Substitutions in a nanobody against a bacterial DNA repair methyltransferase

The target was a bacterial methylated-DNA--protein-cysteine methyltransferase, which repairs DNA by transferring a methyl group from a damaged base to its own cysteine. The site combined a loop near its N-terminus with two helical stretches and neighboring loops.

Target: MPDYCLMPDTPAGPLLLQASSQALESVRFLRTFPLSEGESITQATHHPVLHQASEELLAYFAGKLTHFTTPLEPGGTAFQRQVWEALRQIPWGETRTYGEIAHQIGNPAASRAVGLANNRNRLPFFIPCHRVIGASGKLVGYAGGLDVKQALLSLEGIRIAL

Starting nanobody: EVQLVESGGGLVQPGGSLRLSCAASDYPIIFYLMGWYRQAPGKGREFVAAINSYGSTDYADSVKGRFTISRDNSKNTVYLQMNSLRAEDTAVYYCAARPYGEKEFGYWGQGTQVTVSS

Modelled complex:
């Protein structure tokens, strides 16, 4: 059974974190994907993974953390995991294009599929999908909203025009 | 660290309006709870209003219905619209920022004077 942590007030709005006993499994933007009618969440108590994840995320938003150490278990298809692993390798303060990620995973023709996998990232922030941009240098979609994506890049010292 | 500069204060008659601005630099304000405080001569600093990163607001009872806090994250600016001003609103108004996860506002502007007088 997954355990949950609600972060009710963050720069990206309310966030719902989900973890097993071993690893963080998802981060959900409740502004974009609200709880269903009748859906209720019981806050986990004394959950080391969720505690680590929430503390690291707050430190990241404060500009005090550039590398996450929370263990991650996003699941997904084999292709999604290839893409997400390539995203994890993008250093803080750097960006890649969708084509560059496609090339990195050995499938240079797959830029559109990389974009879809990037958009389907189950662990935003921890897997830095916000660091992937279009070939023109413009922002193309983000599950938490383009305003949040631009702010995250700005926090990391990257200037992007909308 | 974020730097905050207030503007827009001045002298106004009772019943009048002013709009304060807080221009932020060196860090994006989307990462802060933003607020306005005020301090009248000889008194302690008093909470006025706060706004989180996506627009949820809170107000002191003394200003509800008269003051409106807003933010424009793309301009890195916070505003306080003050309507129906009263003599007791006379104070230095301070913009403040609190990082999420902290208990207290840690970054402050130098303040702007608002004087309400006939």
């Amino acid at each position: 059974m997954p355990d949950y942590c609600l972060m009710p007030d963050t720069p990206a709005g309310p966030l719902l974190l989900q973890a097993s006993s071993q690893a963080l499994e998802s981060v959900r933007f409740l502004r974009t994907f609200p709880l269903s009618e009748g859906e209720s969440i019981t806050q986990a108590t004394h959950h080391p993974v969720l505690h680590q994840a929430s503390e690291e995320l707050l430190a990241y938003f404060a500009g005090k953390l550039t590398h996450f150490t929370t263990p991650l278990e996003p699941g997904g298809t084999a292709f999604q995991r290839q893409v997400w692993e390539a995203l994890r390798q993008i250093p803080w303060g750097e960006t890649r294009t969708y084509g560059e990620i496609a090339h990195q995973i050995g499938n240079p023709a797959a830029s559109r599929a990389v974009g879809l996998a990037n958009n389907r990232n189950r662990l935003p922030f921890f897997i830095p999908c916000h660091r992937v941009i279009g070939a023109s240098g413009k922002l193309v979609g983000y599950a938490g909203g383009l305003d949040v994506k631009q702010a995250l890049l700005s926090l990391e010292g990257i200037r992007i025009a909308l | 660290e974020v730097q905050l500069v207030e503007s827009g204060g001045g002298l106004v008659q009772p019943g009048g309006s002013l709009r304060l601005s807080c221009a932020a630099s060196d860090y994006p304000i989307i990462f802060y709870l933003m607020g306005w405080y005020r301090q009248a001569p000889g008194k302690g600093r008093e909470f006025v209003a706060a706004i989180n990163s996506y627009g949820s607001t809170d107000y002191a009872d003394s200003v509800k219905g008269r003051f409106t806090i807003s933010r424009d994250n793309s301009k890195n600016t916070v505003y306080l619209q003050m309507n129906s001003l009263r003599a007791e609103d006379t104070a230095v108004y301070y913009c403040a920022a609190r990082p999420y996860g902290e208990k207290e506002f840690g970054y402050w502007g130098q303040g702007t004077q608002v004087t309400v007088s006939s």

All structures and outcomes here were predicted by a model, and none was verified by experiment. Numbering is sequential along each chain, with no antibody scheme. Every substitution was in the nanobody, and each round was compared with the running best, initially the starting design.

Round 1. The substitutions were p.Tyr27Met and p.Ile30Phe in CDR1 and p.Thr57Ala in CDR2. Tyr27 had touched target Leu155 and hydrogen-bonded to the backbone of Phe61, Ala62 and Gly63; Ile30 lay against target Val148 and Ala151; Thr57 had no steady contact. The set was expected to enhance affinity greatly and became the running best. Met27 traded the hydrogen bonds for packing on Gly63 while keeping Leu155, Phe30 additionally reached target Pro11, and Ala57 remained free. Binder Pro28 gained target Ser154 and Leu155. Broader nonpolar packing may have helped, though no substitution was isolated.

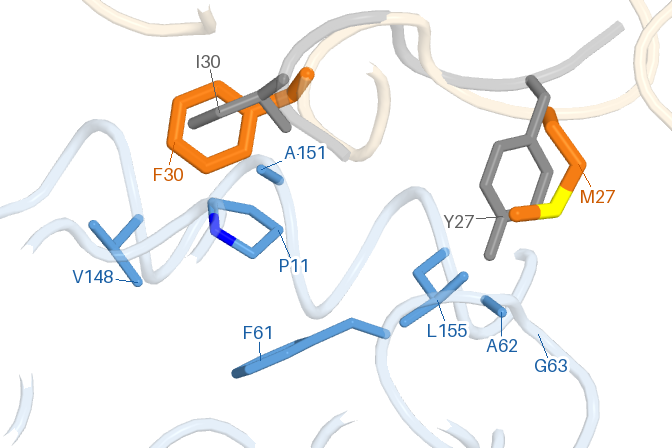
The substitutions p.Tyr27Met and p.Ile30Phe near target Pro11, Gly63, Ala151 and Leu155, with old side chains gray, new ones orange and target residues blue. The close-ups each come from a single predicted structure, whose polar contacts are dashed; the discussion ignores those that don't recur across predictions.

Round 2. In CDR3, p.Tyr100Phe removed the hydroxyl from a ring resting on target Asp9, Thr10 and Pro11. The variant was far less likely to bind, by the model, which could not place it reliably. The hydroxyl apparently mattered, although it had shown no hydrogen bond to explain why.

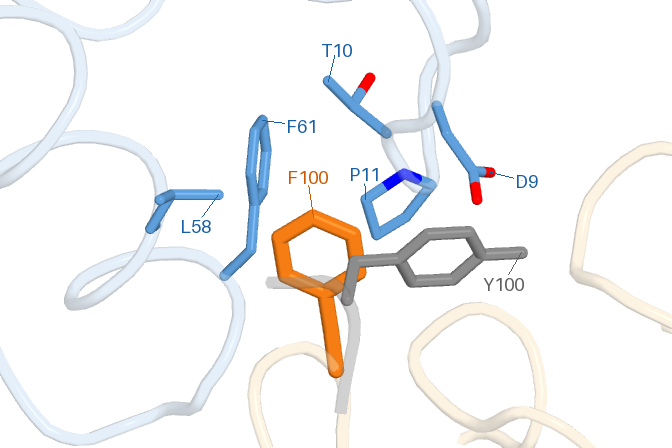
The substitution p.Tyr100Phe beside target Asp9, Thr10 and Pro11.

Round 3. CDR3 received p.Pro99Lys, p.Tyr100Ile and p.Gly101Tyr. Pro99 and Gly101 had only grazed target Ala62 and Leu58, respectively, while Tyr100 covered the Asp9–Pro11 loop. The combination was computed to be highly unfavorable, and no dependable binding position emerged. Losing the tyrosine could have sufficed, but replacing proline and glycine may also have reshaped CDR3.

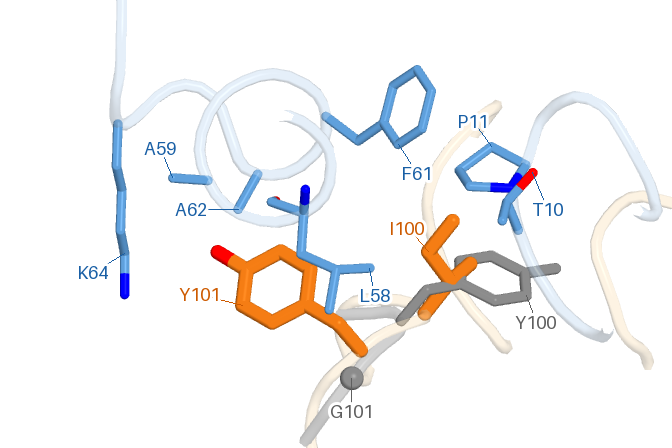
The substitutions p.Tyr100Ile and p.Gly101Tyr, overlaid on the earlier pose, near target Pro11, Leu58 and Ala62.

Round 4. Here p.Phe31Val accompanied p.Tyr100Asp. Binder Phe31 had nestled among target Pro11, Phe61, Ala151, Leu152 and Leu155, and Tyr100 lay along the Asp9–Pro11 loop. The pair was expected to reduce affinity sharply, and the complex was left uncertain. Valine probably underfilled the hydrophobic patch, while aspartate may have been repelled by target Asp9.

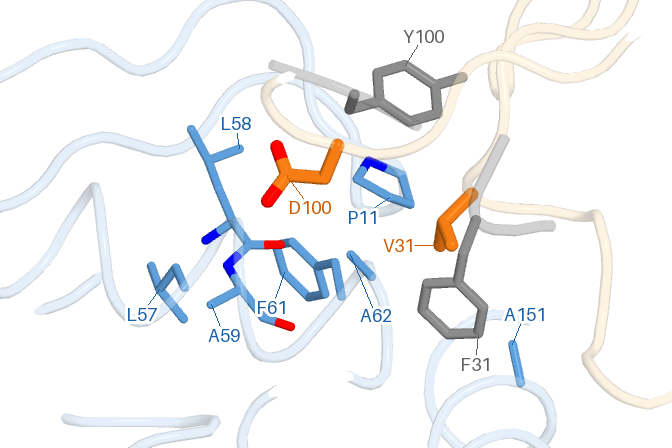
The substitutions p.Phe31Val and p.Tyr100Asp, overlaid on the earlier pose, near target Pro11, Leu58 and Phe61.

Round 5. On its own, p.Phe31Leu replaced the ring lying between target Pro11, Phe61 and the Ala151–Leu155 helix. By the model, binding became much less likely, with no convincing arrangement of the partners. Hydrophobicity alone seemed insufficient, perhaps because branched leucine could not mimic a flat ring.

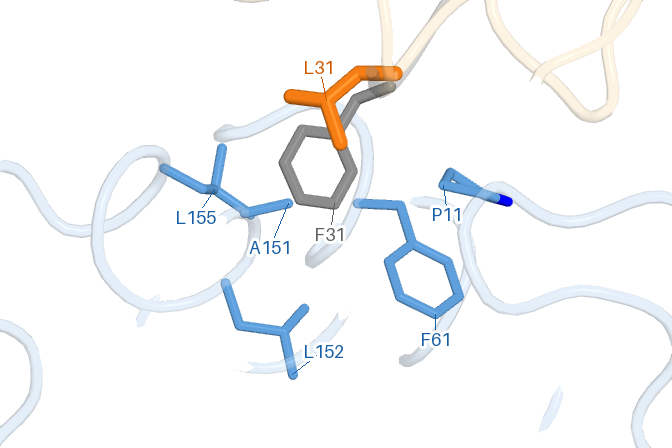
The substitution p.Phe31Leu among target Pro11, Phe61, Leu152 and Leu155.

Round 6. The CDR2 substitution p.Asn52Arg changed a residue that had hydrogen-bonded to target Asp9 at the start but had no steady contact in the running best. It was computed to be favorable and was carried forward. Arg52 formed a salt bridge with Asp9, plausibly because it offered both reach and opposite charge. Binder Ser53 took over from Tyr54 in hydrogen-bonding to the target's Pro11 backbone, and Tyr54 gained a hydrogen bond to target Arg31.

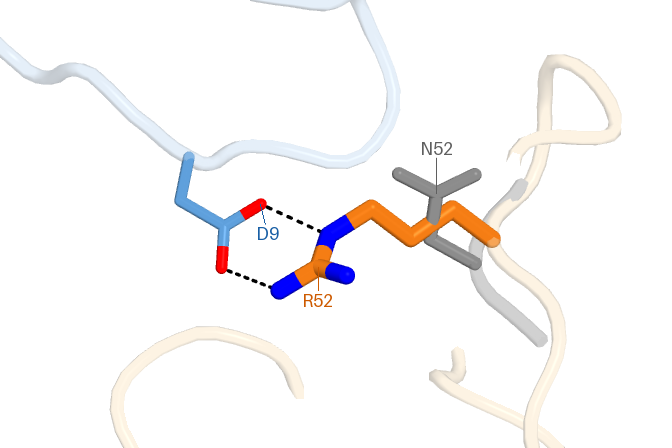
The substitution p.Asn52Arg beside target Asp9.

Round 7. Next came p.Leu33Val in CDR1 and p.Pro99Thr in CDR3, replacing residues without steady target contacts. The pair was expected to enhance affinity and joined the running best. Thr99 settled against target Ala62, Val33 made no lasting contact, and binder Tyr54 lost target Gly13. The added packing or a freer CDR3 backbone may have helped, but the contributions could not be separated.

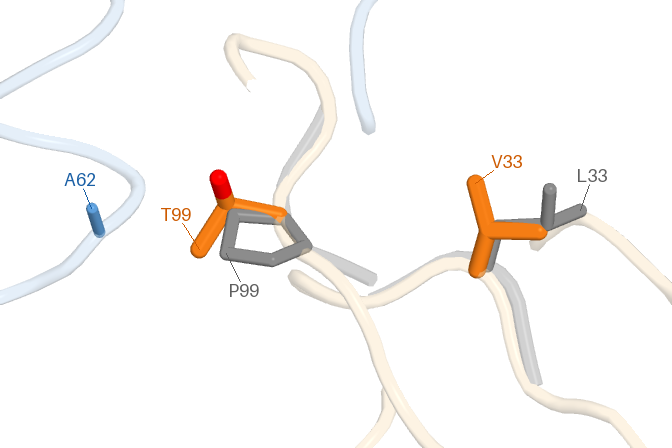
The substitutions p.Pro99Thr and p.Leu33Val, with target Ala62.

Round 8. This round combined p.Pro28Ile, p.Phe30Ile and p.Arg52Tyr. On the target, Pro28 had touched Ser154 and Leu155, Phe30 had covered Pro11, Val148 and Ala151, and Arg52 had paired with Asp9. A large reduction in affinity was expected. Ile28 kept only Ser154, Ile30 merely brushed Pro11 and Ala151, and Tyr52 touched Asp9 without a salt bridge. Binder Met27 also lost target Leu155, and Tyr54 its hydrogen bond to target Asp147. Both packing and charge pairing probably suffered.

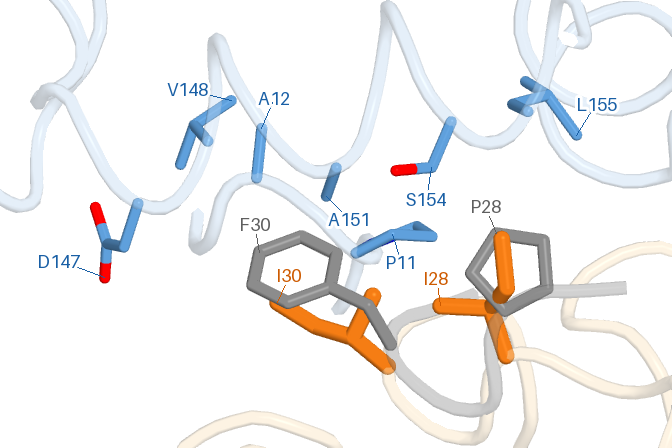
The substitutions p.Phe30Ile and p.Pro28Ile near target Pro11, Ala151, Ser154 and Leu155.

Round 9. Larger side chains arrived with p.Phe31Trp, p.Ser53Met and p.Tyr54Trp. Phe31 had occupied the hydrophobic patch, and Ser53 had bonded to the target's Pro11 backbone. Tyr54 had rested on target Pro11, Ala12 and Arg31, hydrogen-bonding to Arg31 and Asp147. The model made this variant far less likely to bind and gave it no trustworthy position. Crowding and the loss of hydroxyls were both possible causes.

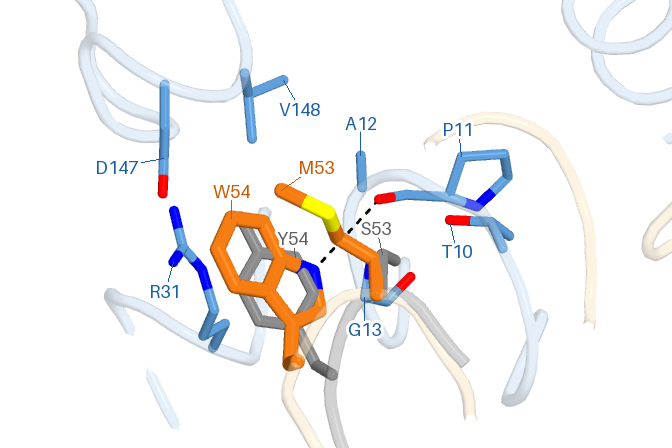
The substitutions p.Tyr54Trp and p.Ser53Met near target Pro11, Ala12, Arg31 and Asp147.

Round 10. With p.Tyr100Ala, the side chain covering target Asp9, Thr10 and Pro11 shrank to a methyl group. This was computed to be strongly unfavorable. Ala100 only skimmed those residues and target Leu58, and binder Pro28 lost target Leu155. Alanine was presumably too short to cover the loop.

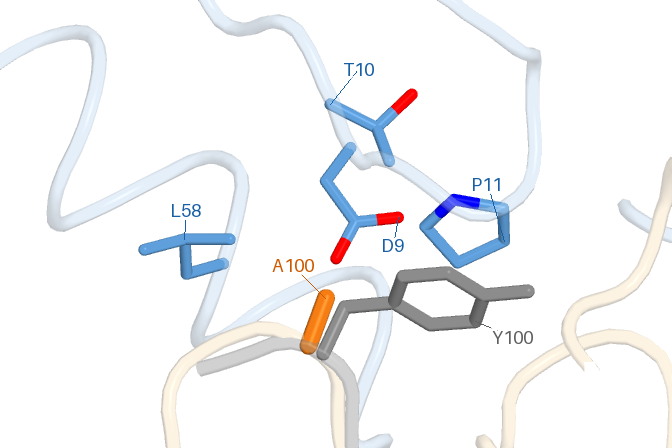
The substitution p.Tyr100Ala near target Asp9, Thr10, Pro11 and Leu58.

Round 11. The substitution p.Tyr100His offered the same target loop a smaller, polar ring in place of tyrosine. It was expected to reduce affinity substantially. His100 kept the loop contacts, yet binder Tyr54 lost target Ala12 and Arg31 while gaining Gly13. Together with round 2, this suggested that tyrosine's full length and hydroxyl helped seat the nanobody.

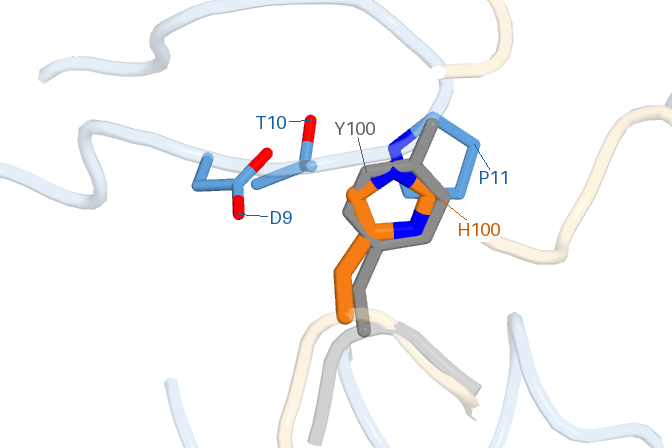
The substitution p.Tyr100His beside target Asp9, Thr10 and Pro11.

Round 12. The substitutions were p.Pro28Thr, p.Phe30Ile and p.Tyr54Phe. Pro28 and Phe30 had lined the target's Val148–Leu155 helix, with Phe30 also reaching Pro11, and Tyr54 had hydrogen-bonded to target Arg31 and Asp147. The resulting design was much less likely to bind, by the model. Thr28 scarcely reached Ser154, Ile30 held only Ala151, and binder Met27 lost Leu155. Phe54 packed widely but lacked the hydrogen bonds. Either the looser CDR1 or the missing hydroxyl could have been responsible.

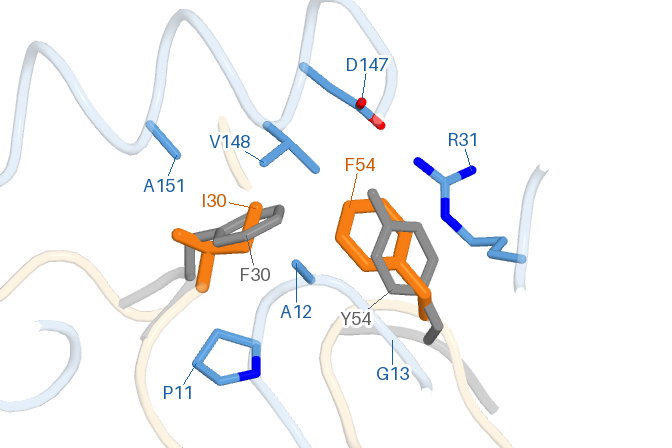
The substitutions p.Tyr54Phe and p.Phe30Ile near target Pro11, Arg31, Asp147 and Ala151.

Round 13. Tried alone, p.Phe31Trp enlarged the ring among target Pro11, Phe61, Ala151, Leu152 and Leu155. The computed effect was very unfavorable. Trp31 retained all these neighbors and added a hydrogen bond to the Ala151 backbone, so the contacts did not explain the result. The bigger ring may have fitted with strain.

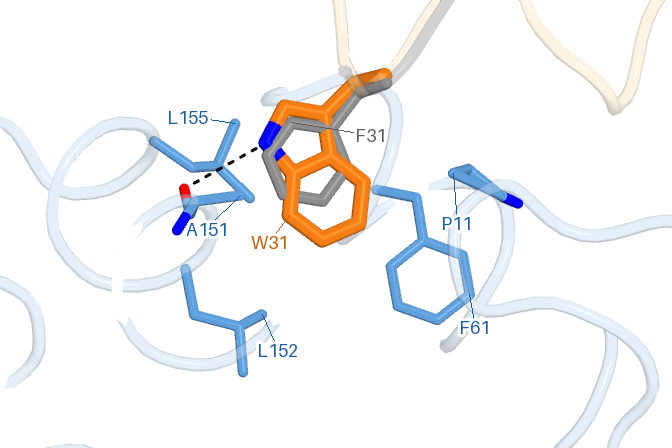
The substitution p.Phe31Trp among target Pro11, Phe61, Ala151 and Leu155.

Round 14. In CDR2, p.Tyr54Ala removed the side chain that packed on target Pro11, Ala12 and Arg31 and bonded to Arg31 and Asp147. Affinity was expected to fall, though less steeply than with alanine at position 100. Ala54 had no steady contact, suggesting that Tyr54 was useful but less central than Tyr100.

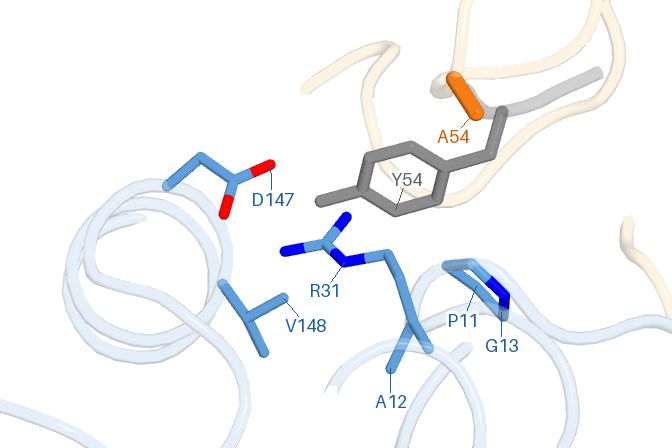
The substitution p.Tyr54Ala near target Pro11, Ala12, Arg31 and Asp147.

Round 15. Together, p.Arg52His, p.Ser53Phe and p.Tyr100Lys altered residues facing one target loop: Arg52 had paired with Asp9, Ser53 had bonded to the Pro11 backbone, and Tyr100 had lain across Asp9–Pro11. They were computed to be severely unfavorable, and the model settled on no credible complex. A positive lysine apparently could not offset disturbing all these interactions.

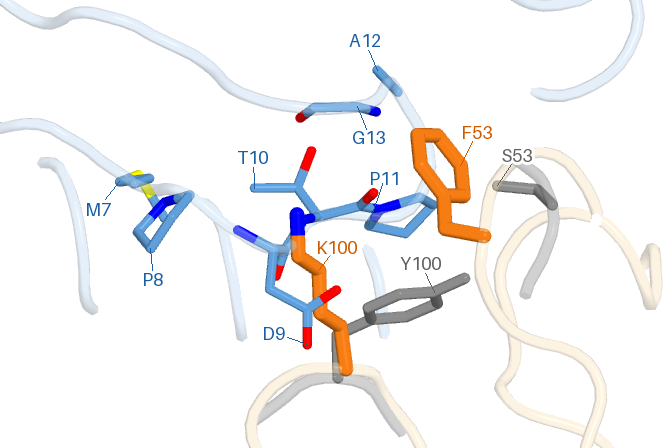
The substitutions p.Tyr100Lys and p.Ser53Phe, overlaid on the earlier pose, near target Asp9, Thr10 and Pro11.

Round 16. The substitution p.Phe31Ser put a small polar residue where the ring had met target Pro11, Phe61 and the Ala151–Leu155 helix. By the model, it was less likely to bind, though the setback was milder than with leucine or tryptophan. Ser31 lost the packing but hydrogen-bonded to the Phe61 backbone. Binder Phe30 shifted from target Val148 to Leu152, while Met27 and Pro28 each lost a contact. The new bond and rearrangement may have partly compensated.

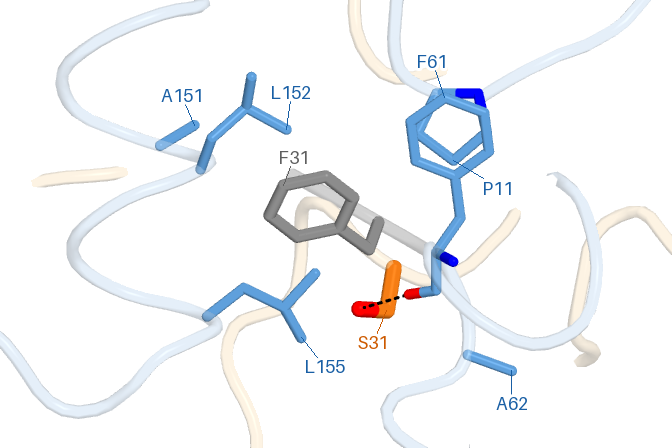
The substitution p.Phe31Ser near target Pro11, Phe61 and Leu152.

The best design overall came from round 7 and carried p.Tyr27Met, p.Ile30Phe, p.Leu33Val, p.Asn52Arg, p.Thr57Ala and p.Pro99Thr. It had a confidently modelled interface and was predicted to be far more likely to bind than the start.

Final nanobody: EVQLVESGGGLVQPGGSLRLSCAASDMPIFFYVMGWYRQAPGKGREFVAAIRSYGSADYADSVKGRFTISRDNSKNTVYLQMNSLRAEDTAVYYCAARTYGEKEFGYWGQGTQVTVSS

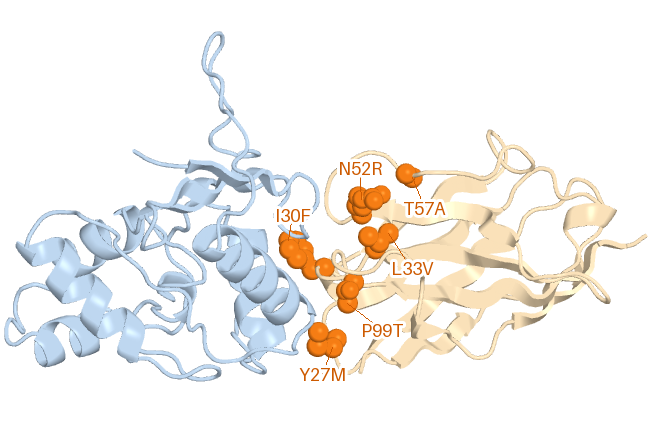
The final complex, with the target pale blue, the nanobody pale orange and side chains differing from the start as orange spheres.

The predictions favored a binder that gripped both the target's Asp9–Pro11 loop and the hydrophobic patch beside it. Binder Phe31 suited the patch and Tyr100 the loop, and even close relatives were disfavored at both positions. In CDR2, the model preferred positively charged Arg52 opposite target Asp9 and a tyrosine at 54, reaching target Arg31 and Asp147. Support for the largely nonpolar Met27, Pro28 and Phe30 along the target helix, small polar Ser53 at the loop, and Thr99 against target Ala62 was less direct, because these were only changed in combinations. The predictions argued against shrinking or enlarging Phe31, removing Tyr100's hydroxyl, truncating either tyrosine, and assuming that an extra hydrogen bond meant a better fit.